Researcher: The target is a GLPGLI family protein from Parapedobacter pyrenivorans, possibly just one domain of it. Its sequence is: MENLRLKRGIYFSFREIVENNPSYTDTVSVKERTDGHIAMWGGGKYTFELADAAKHEVKPFKRALVGVSDGETFYISDRHTIGGWQGLTKCLLTGPYLVAPIRASASAYTGGGLIPAMIKVGEGFVINVNAGTSAKLTEKYLKGLMSKHPEIADRYAEAENLMDAALEIIDEINRVEQGSR

The starting binder is a 71-residue minibinder: MSKVLRKELKKNAKMMKIEREFIKKTKKKLANGTKHPKFFRKMLPALQRNLENYEEQTEILEAELEDEEDD

Co-folded model of the target and the binder:
Amino acid sequence: MENLRLKRGIYFSFREIVENNPSYTDTVSVKERTDGHIAMWGGGKYTFELADAAKHEVKPFKRALVGVSDGETFYISDRHTIGGWQGLTKCLLTGPYLVAPIRASASAYTGGGLIPAMIKVGEGFVINVNAGTSAKLTEKYLKGLMSKHPEIADRYAEAENLMDAALEIIDEINRVEQGSR
Amino acid sequence: MSKVLRKELKKNAKMMKIEREFIKKTKKKLANGTKHPKFFRKMLPALQRNLENYEEQTEILEAELEDEEDD
């Protein structure tokens, strides 16, 4: 199994992710934010709606959550990655370490003379769910994780560009730490 | 290392302040009545657990910073 599948619902704490037990399990849907909202406020591409909750009453509290699962994909809140409060970002890996890409600003996406947006395999945020911490995915960070897993580190000792394999490496680490062989 | 630890402490302090604000707002919502009590009742203990996690992380970081600065 490539990723841990989290139950559909809203997760208000990292402990709920560890336990795979969302506090609020009523119908939740995840959808893309409008291009205008992303351009104006930045942040993650996604937002969520609740079928049985009034938008105006719930909207101020959307920043209070850690993330949302639609039963297939986990979406981490901007609050726990880039520090914003506007959106959710799709996690590429789920497990003891969540990996979510760095989202470029909408201005860079629309082109022109701005610094080009770069979203690469191995770039993003890594969230250590058990510790409740997040960090940018850098080569230094990745080497730190690998140092706890010598067998994995040995397999990549000769890698020309370690960051090209970052997602594969973290996926292996997730499987080992979840008890997978 | 000291610089990294201080940055993490500032981040935690900001997150704790936000968490306390949402806890206060949630308690007020439940006390004054809401059309969605199930949502807010579930949210409150999760926010409190999250705050506890930040408090624990802050204690760890403060201890690490204190040890580093004593050397």

What is the site like?

Modeller: It spans helices, loops and short strands, mixing aromatic and charged side chains. Every structure and outcome here is computed rather than measured.

Researcher: The first round changes the binder by M15F+K29E in helix 1, plus F40T in helix 2. What's the likely effect?

Modeller: The start has no reliable pose, so the old residues have no known partners. Likely a loss in binding. The variant finds no settled position either, leaving the loss unexplained.

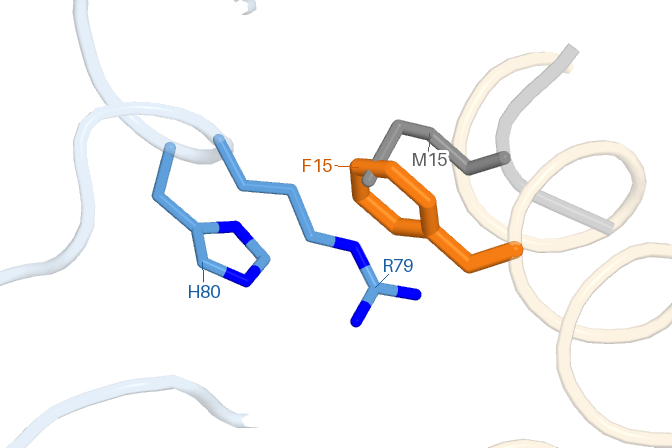
M15F near target Arg79 and His80, with the old side chain gray, the new one orange and target residues blue. Each close-up shows one of several predicted models, with close polar atoms joined by dashes; only those that persist from model to model count as bonds in the text.

Researcher: Choose one label for F39M+A46E+Y54W, all in helix 2 of that unplaced start: beneficial, detrimental, or neutral.

Modeller: Predicted detrimental. Placement stays uncertain, so no contact explains it.

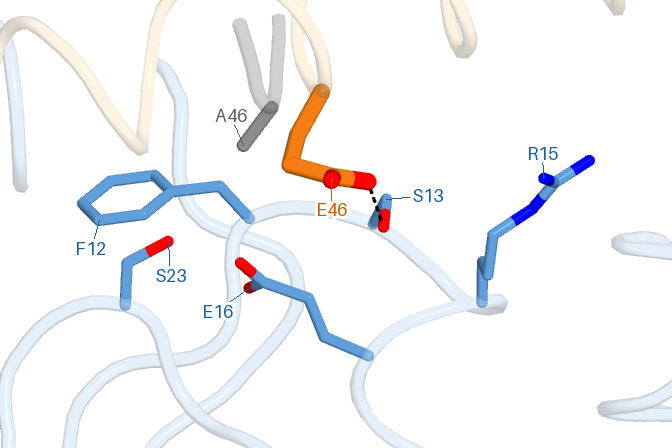
A46E near target Phe12, Arg15 and Glu16.

Researcher: Does K42R+M43R+Y54M, again in helix 2 without known partners, weaken predicted binding?

Modeller: Yes, it is modelled as weaker. No dependable interface emerges, and the start remains the baseline.

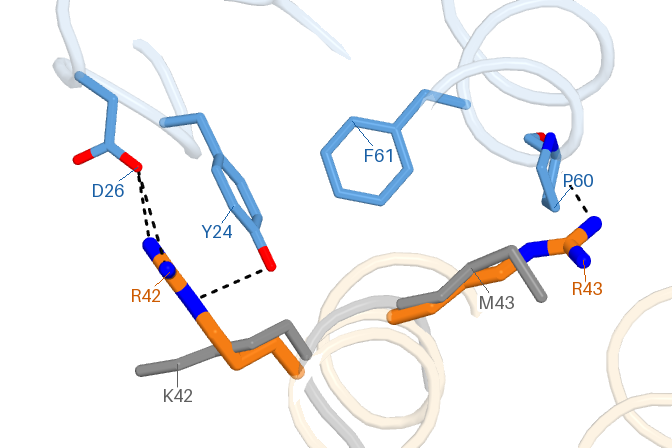
M43R+K42R near target Tyr24, Asp26 and Phe61, with the old binder laid onto the new pose.

Researcher: R49D+N53L+Q57E replaces further helix 2 residues with no established contacts. What should we expect?

Modeller: Likely a large gain in binding, and this becomes the baseline. A confident pose appears: Asp49 forms a salt bridge with target Arg15, Leu53 rests against target Phe14 and Ala131, and binder Glu57 meets target Thr133. Removing a positive charge near an arginine and covering a nonpolar patch could both help, but the changes arrive together.

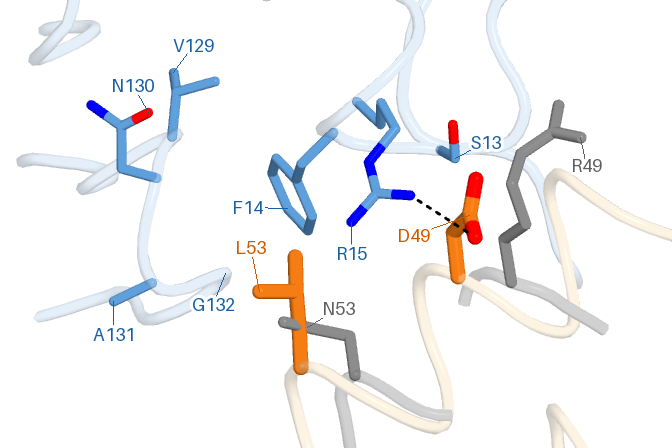
N53L+R49D beside target Phe14, Arg15 and Ala131.

Researcher: Which label fits K11L+F40W+L53I? Lys11, in helix 1, hydrogen-bonds to target Ser134. Phe40 touches target Glu57 and Phe61, and Leu53 covers target Phe14 and Ala131.

Modeller: Strongly detrimental, by prediction. The pose becomes unreliable. Leucine cannot make lysine's side-chain hydrogen bonds, tryptophan needs more room, and isoleucine branches closer to the backbone. Any could be responsible.

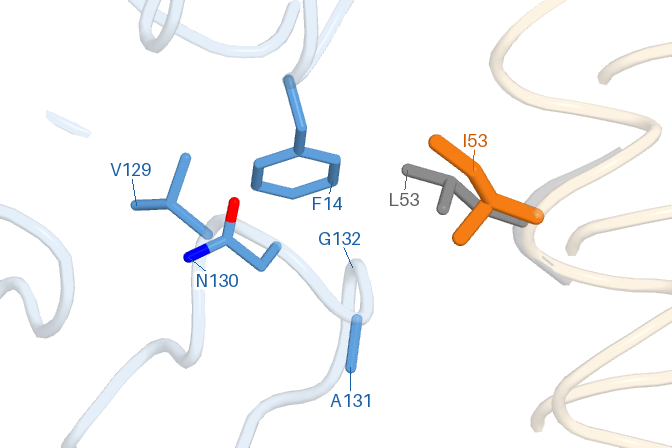
L53I near target Phe14 and Ala131, with the variant laid onto the earlier pose.

Researcher: Is F22E+D49N+L53A a weaker binder in the model? Helix 1's Phe22 lies against target Phe61, Arg63 and Ala64, while Asp49 and Leu53 hold target Arg15 and the Phe14 patch.

Modeller: Yes, much weaker, with no trustworthy pose predicted. Stripping hydrophobic bulk from both helices is a plausible cause, though the salt bridge goes too.

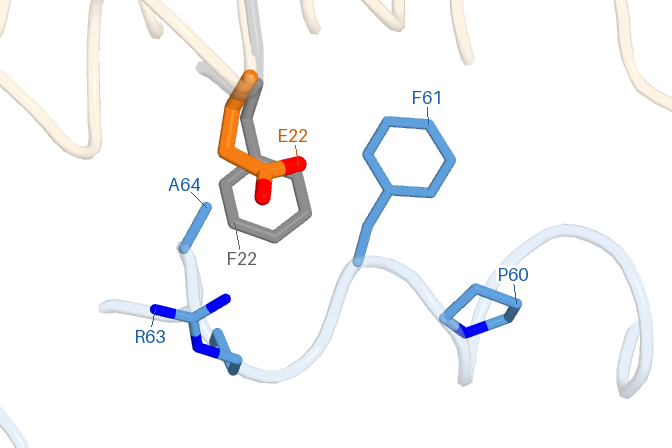
F22E near target Phe61, Arg63 and Ala64, with the variant laid onto the earlier pose.

Researcher: What's the likely effect of K11F+K42R+Y54S? Lys11 bonds to target Ser134, Lys42 hydrogen-bonds to target Asn21 and the Pro22 backbone, and Tyr54 touches target Phe14.

Modeller: Likely a large loss in binding. The binder no longer settles on the site. Losing a hydrogen-bond donor and an aromatic contact may explain it, and arginine may not reproduce lysine's geometry.

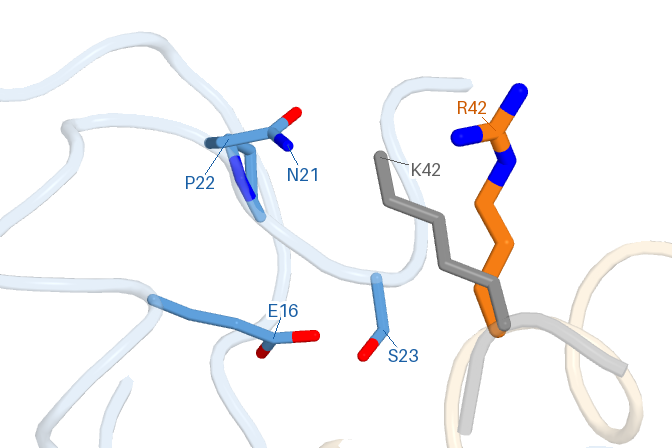
K42R near target Asn21, Pro22 and Ser23, with the variant laid onto the earlier pose.

Researcher: Choose a label for T26V+D49A+E57Q. Helix 1's Thr26 grazes target Phe61, Asp49 pairs with target Arg15, and binder Glu57 touches target Thr133.

Modeller: Predicted neutral, so the baseline stays. Val26 makes fuller contact with target Phe61, while Ala49 and Gln57 keep their partners. Elsewhere, binder Met15 leaves target His80, and binder Glu21 loses its salt bridge to target Arg63. The Asp49 charge seems dispensable, unless valine compensates.

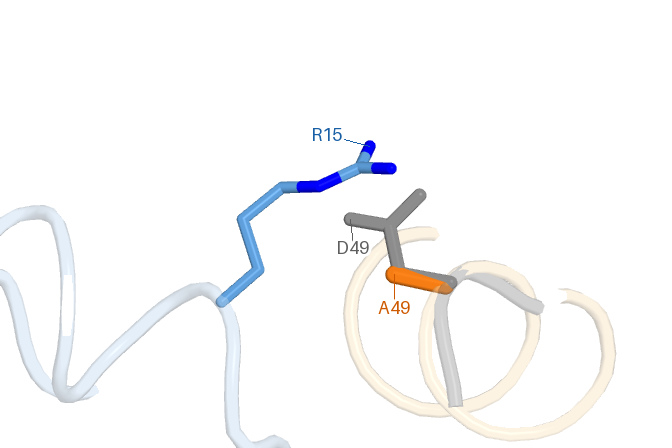
D49A beside target Arg15.

Researcher: Does E19Q+F39E+D49E weaken predicted binding? Helix 1's Glu19 forms a salt bridge with target Arg79, and Asp49 with target Arg15. Phe39 nestles among target Phe12, Ser23, Tyr24 and Val58.

Modeller: Yes, it is predicted far weaker and lacks a reliable pose. Putting a charge into the largely nonpolar surroundings of Phe39 is a likely culprit, though neutralizing Glu19 may contribute.

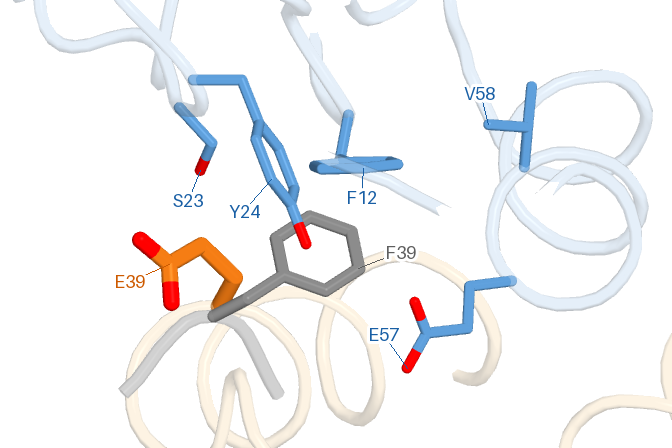
F39E near target Phe12, Tyr24 and Val58.

Researcher: What about T26A+H36R+D67E? Thr26 brushes target Phe61, His36 in the connecting loop touches target Ala54 and Glu57, and helix 2's Asp67 has no lasting contact.

Modeller: Likely a gain in binding, and these changes join the baseline. Each position keeps much the same contacts, while binder Leu47 now reaches target Phe12. Arginine may complement the negative target Glu57, and alanine favors helices, but neither effect is isolated.

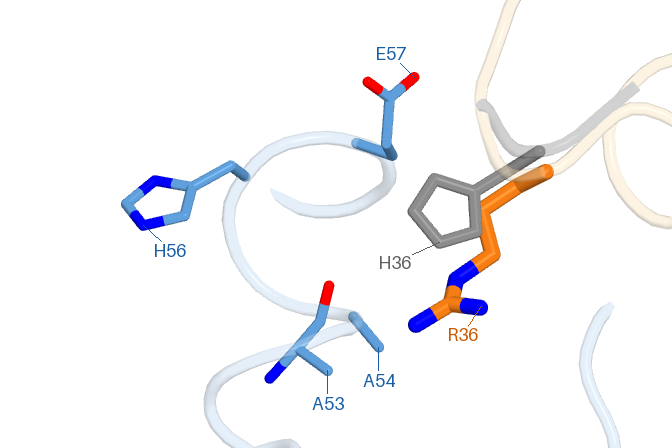
H36R beside target Ala54 and Glu57.

Researcher: Which label suits E19Y+F22N+D49E? Glu19 and Asp49 pair with target Arg79 and Arg15, and Phe22 covers target Phe61, Arg63 and Ala64.

Modeller: Predicted detrimental. Tyr19 hydrogen-bonds to the target's Ala64 backbone, Asn22 loses target Arg63, and Glu49 touches target Arg15 without a salt bridge. Binder Asn50 also loses its bond to the target's Phe12 backbone. New contacts from binder Ile18 and Lys25 apparently cannot make up the difference.

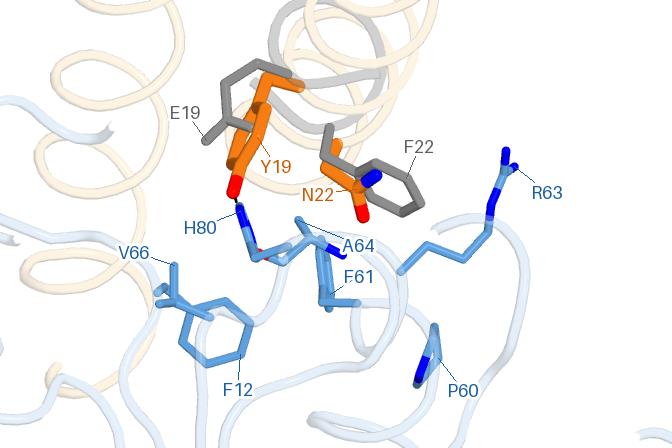
F22N+E19Y near target Phe61, Arg63 and Ala64.

Researcher: Is F22L+L53F+E57Q expected to bind more weakly? The old residues meet the target's Phe61 patch, Phe14 patch and Thr133, respectively.

Modeller: Yes, far more weakly, and the predicted pose is uncertain. E57Q is tolerated in an earlier combination, so suspicion falls on the hydrophobic swaps. Shape seems to matter as well as hydrophobicity.

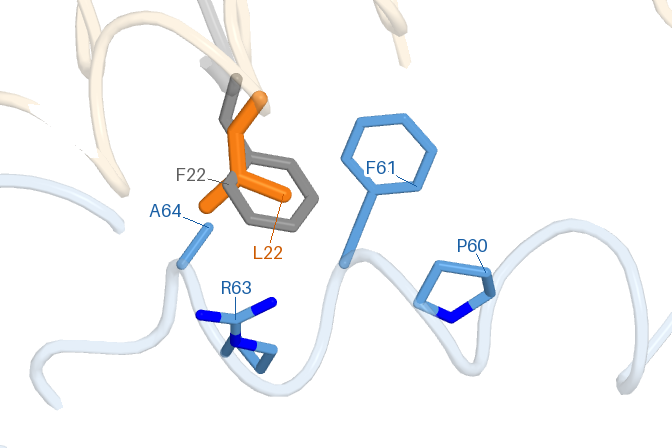
F22L near target Phe61, Arg63 and Ala64.

Researcher: What's the likely effect of F22K+L47F+Y54F? Phe22 sits on the target's Phe61 patch, while helix 2's Leu47 and Tyr54 touch target Phe12 and Phe14, respectively.

Modeller: Likely a large loss in binding. Lys22 bonds to the target's Ala64 backbone but leaves target Phe61 and Arg63. The new phenylalanines keep their partners and add target Ala64 and Gly132. However, the bonds from helix 1 to target Ser134 and Arg79 disappear, suggesting that the helix is displaced.

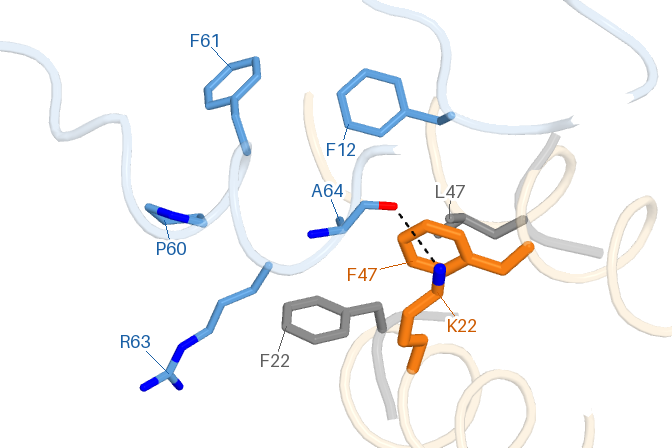
F22K+L47F near target Phe12, Phe61 and Ala64.

Researcher: Choose a label for K11Q+E19D+F39Y. Lys11 bonds to target Ser134, Glu19 pairs with target Arg79, and Phe39 sits by target Phe12, Tyr24 and Val58.

Modeller: Predicted to be strongly detrimental, with no dependable pose. Each swap looks conservative, but shorter side chains may miss their partners, and tyrosine's hydroxyl may not fit.

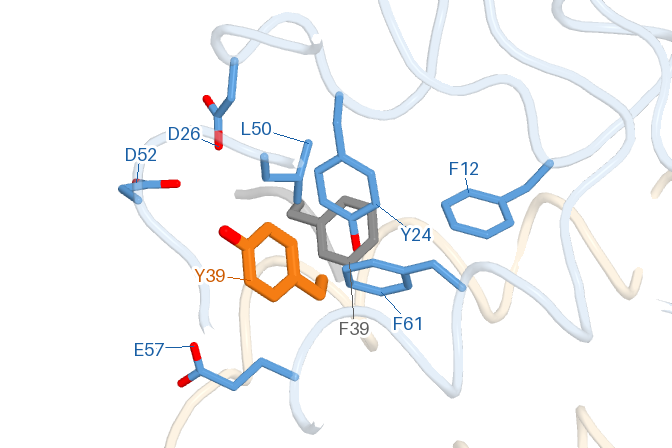
F39Y near target Phe12, Tyr24 and Phe61.

Researcher: Does R36K+F39L+E57S weaken predicted binding? Arg36 touches target Ala54 and Glu57, Phe39 occupies that same nonpolar spot, and binder Glu57 meets target Thr133.

Modeller: Not weaker, just about equivalent in the model, so the baseline stays. Lys36 keeps the charge and the partners. Leu39 retains target Ser23 and Tyr24 but loses Phe12 and Val58, and Ser57 only skims target Thr133. A smaller nonpolar residue apparently suffices at 39.

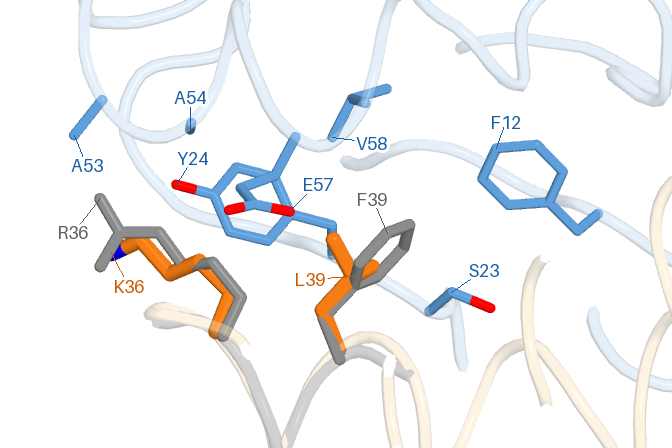
F39L+R36K near target Ser23, Tyr24, Ala54 and Glu57.

Researcher: Which design comes out best?

Modeller: The one carrying R49D+N53L+Q57E and T26A+H36R+D67E, predicted to bind far better than the start: MSKVLRKELKKNAKMMKIEREFIKKAKKKLANGTKRPKFFRKMLPALQDNLELYEEETEILEAELEEEEDD

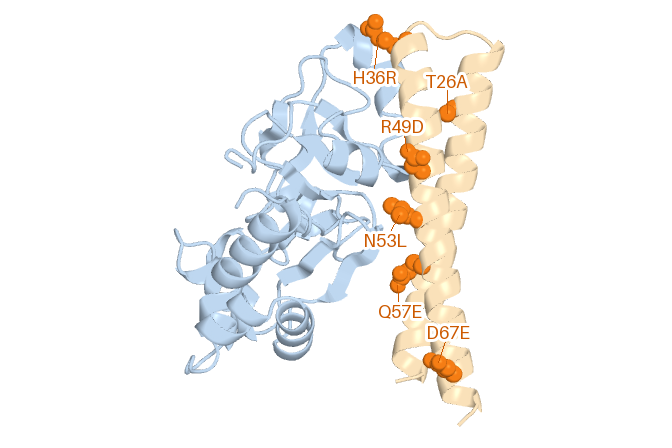
The final complex, with the target pale blue, the binder pale orange and side chains that differ from the start as orange spheres.

Researcher: What does this target want from a binder?

Modeller: The predictions favor nonpolar cover for its exposed aromatics: binder Phe22 and Phe40 on target Phe61, Met43 and Leu47 on target Phe12, Leu53 and Tyr54 on target Phe14, and phenylalanine or leucine at 39 by target Tyr24.

Around these, they favor Lys11 for target Ser134, Glu19 for target Arg79, Lys42 for target Asn21, and Asn50 for the target's Phe12 and Phe14 backbone. Arginine or lysine suits position 36, near target Glu57. Position 49, facing target Arg15, accepts aspartate or alanine, and binder position 57 tolerates several polar residues.

They disfavor replacing Lys11, Glu19, Phe22 or Leu53, even conservatively, and putting a charge or hydroxyl at 39. Since every round combines changes, these preferences remain inferences.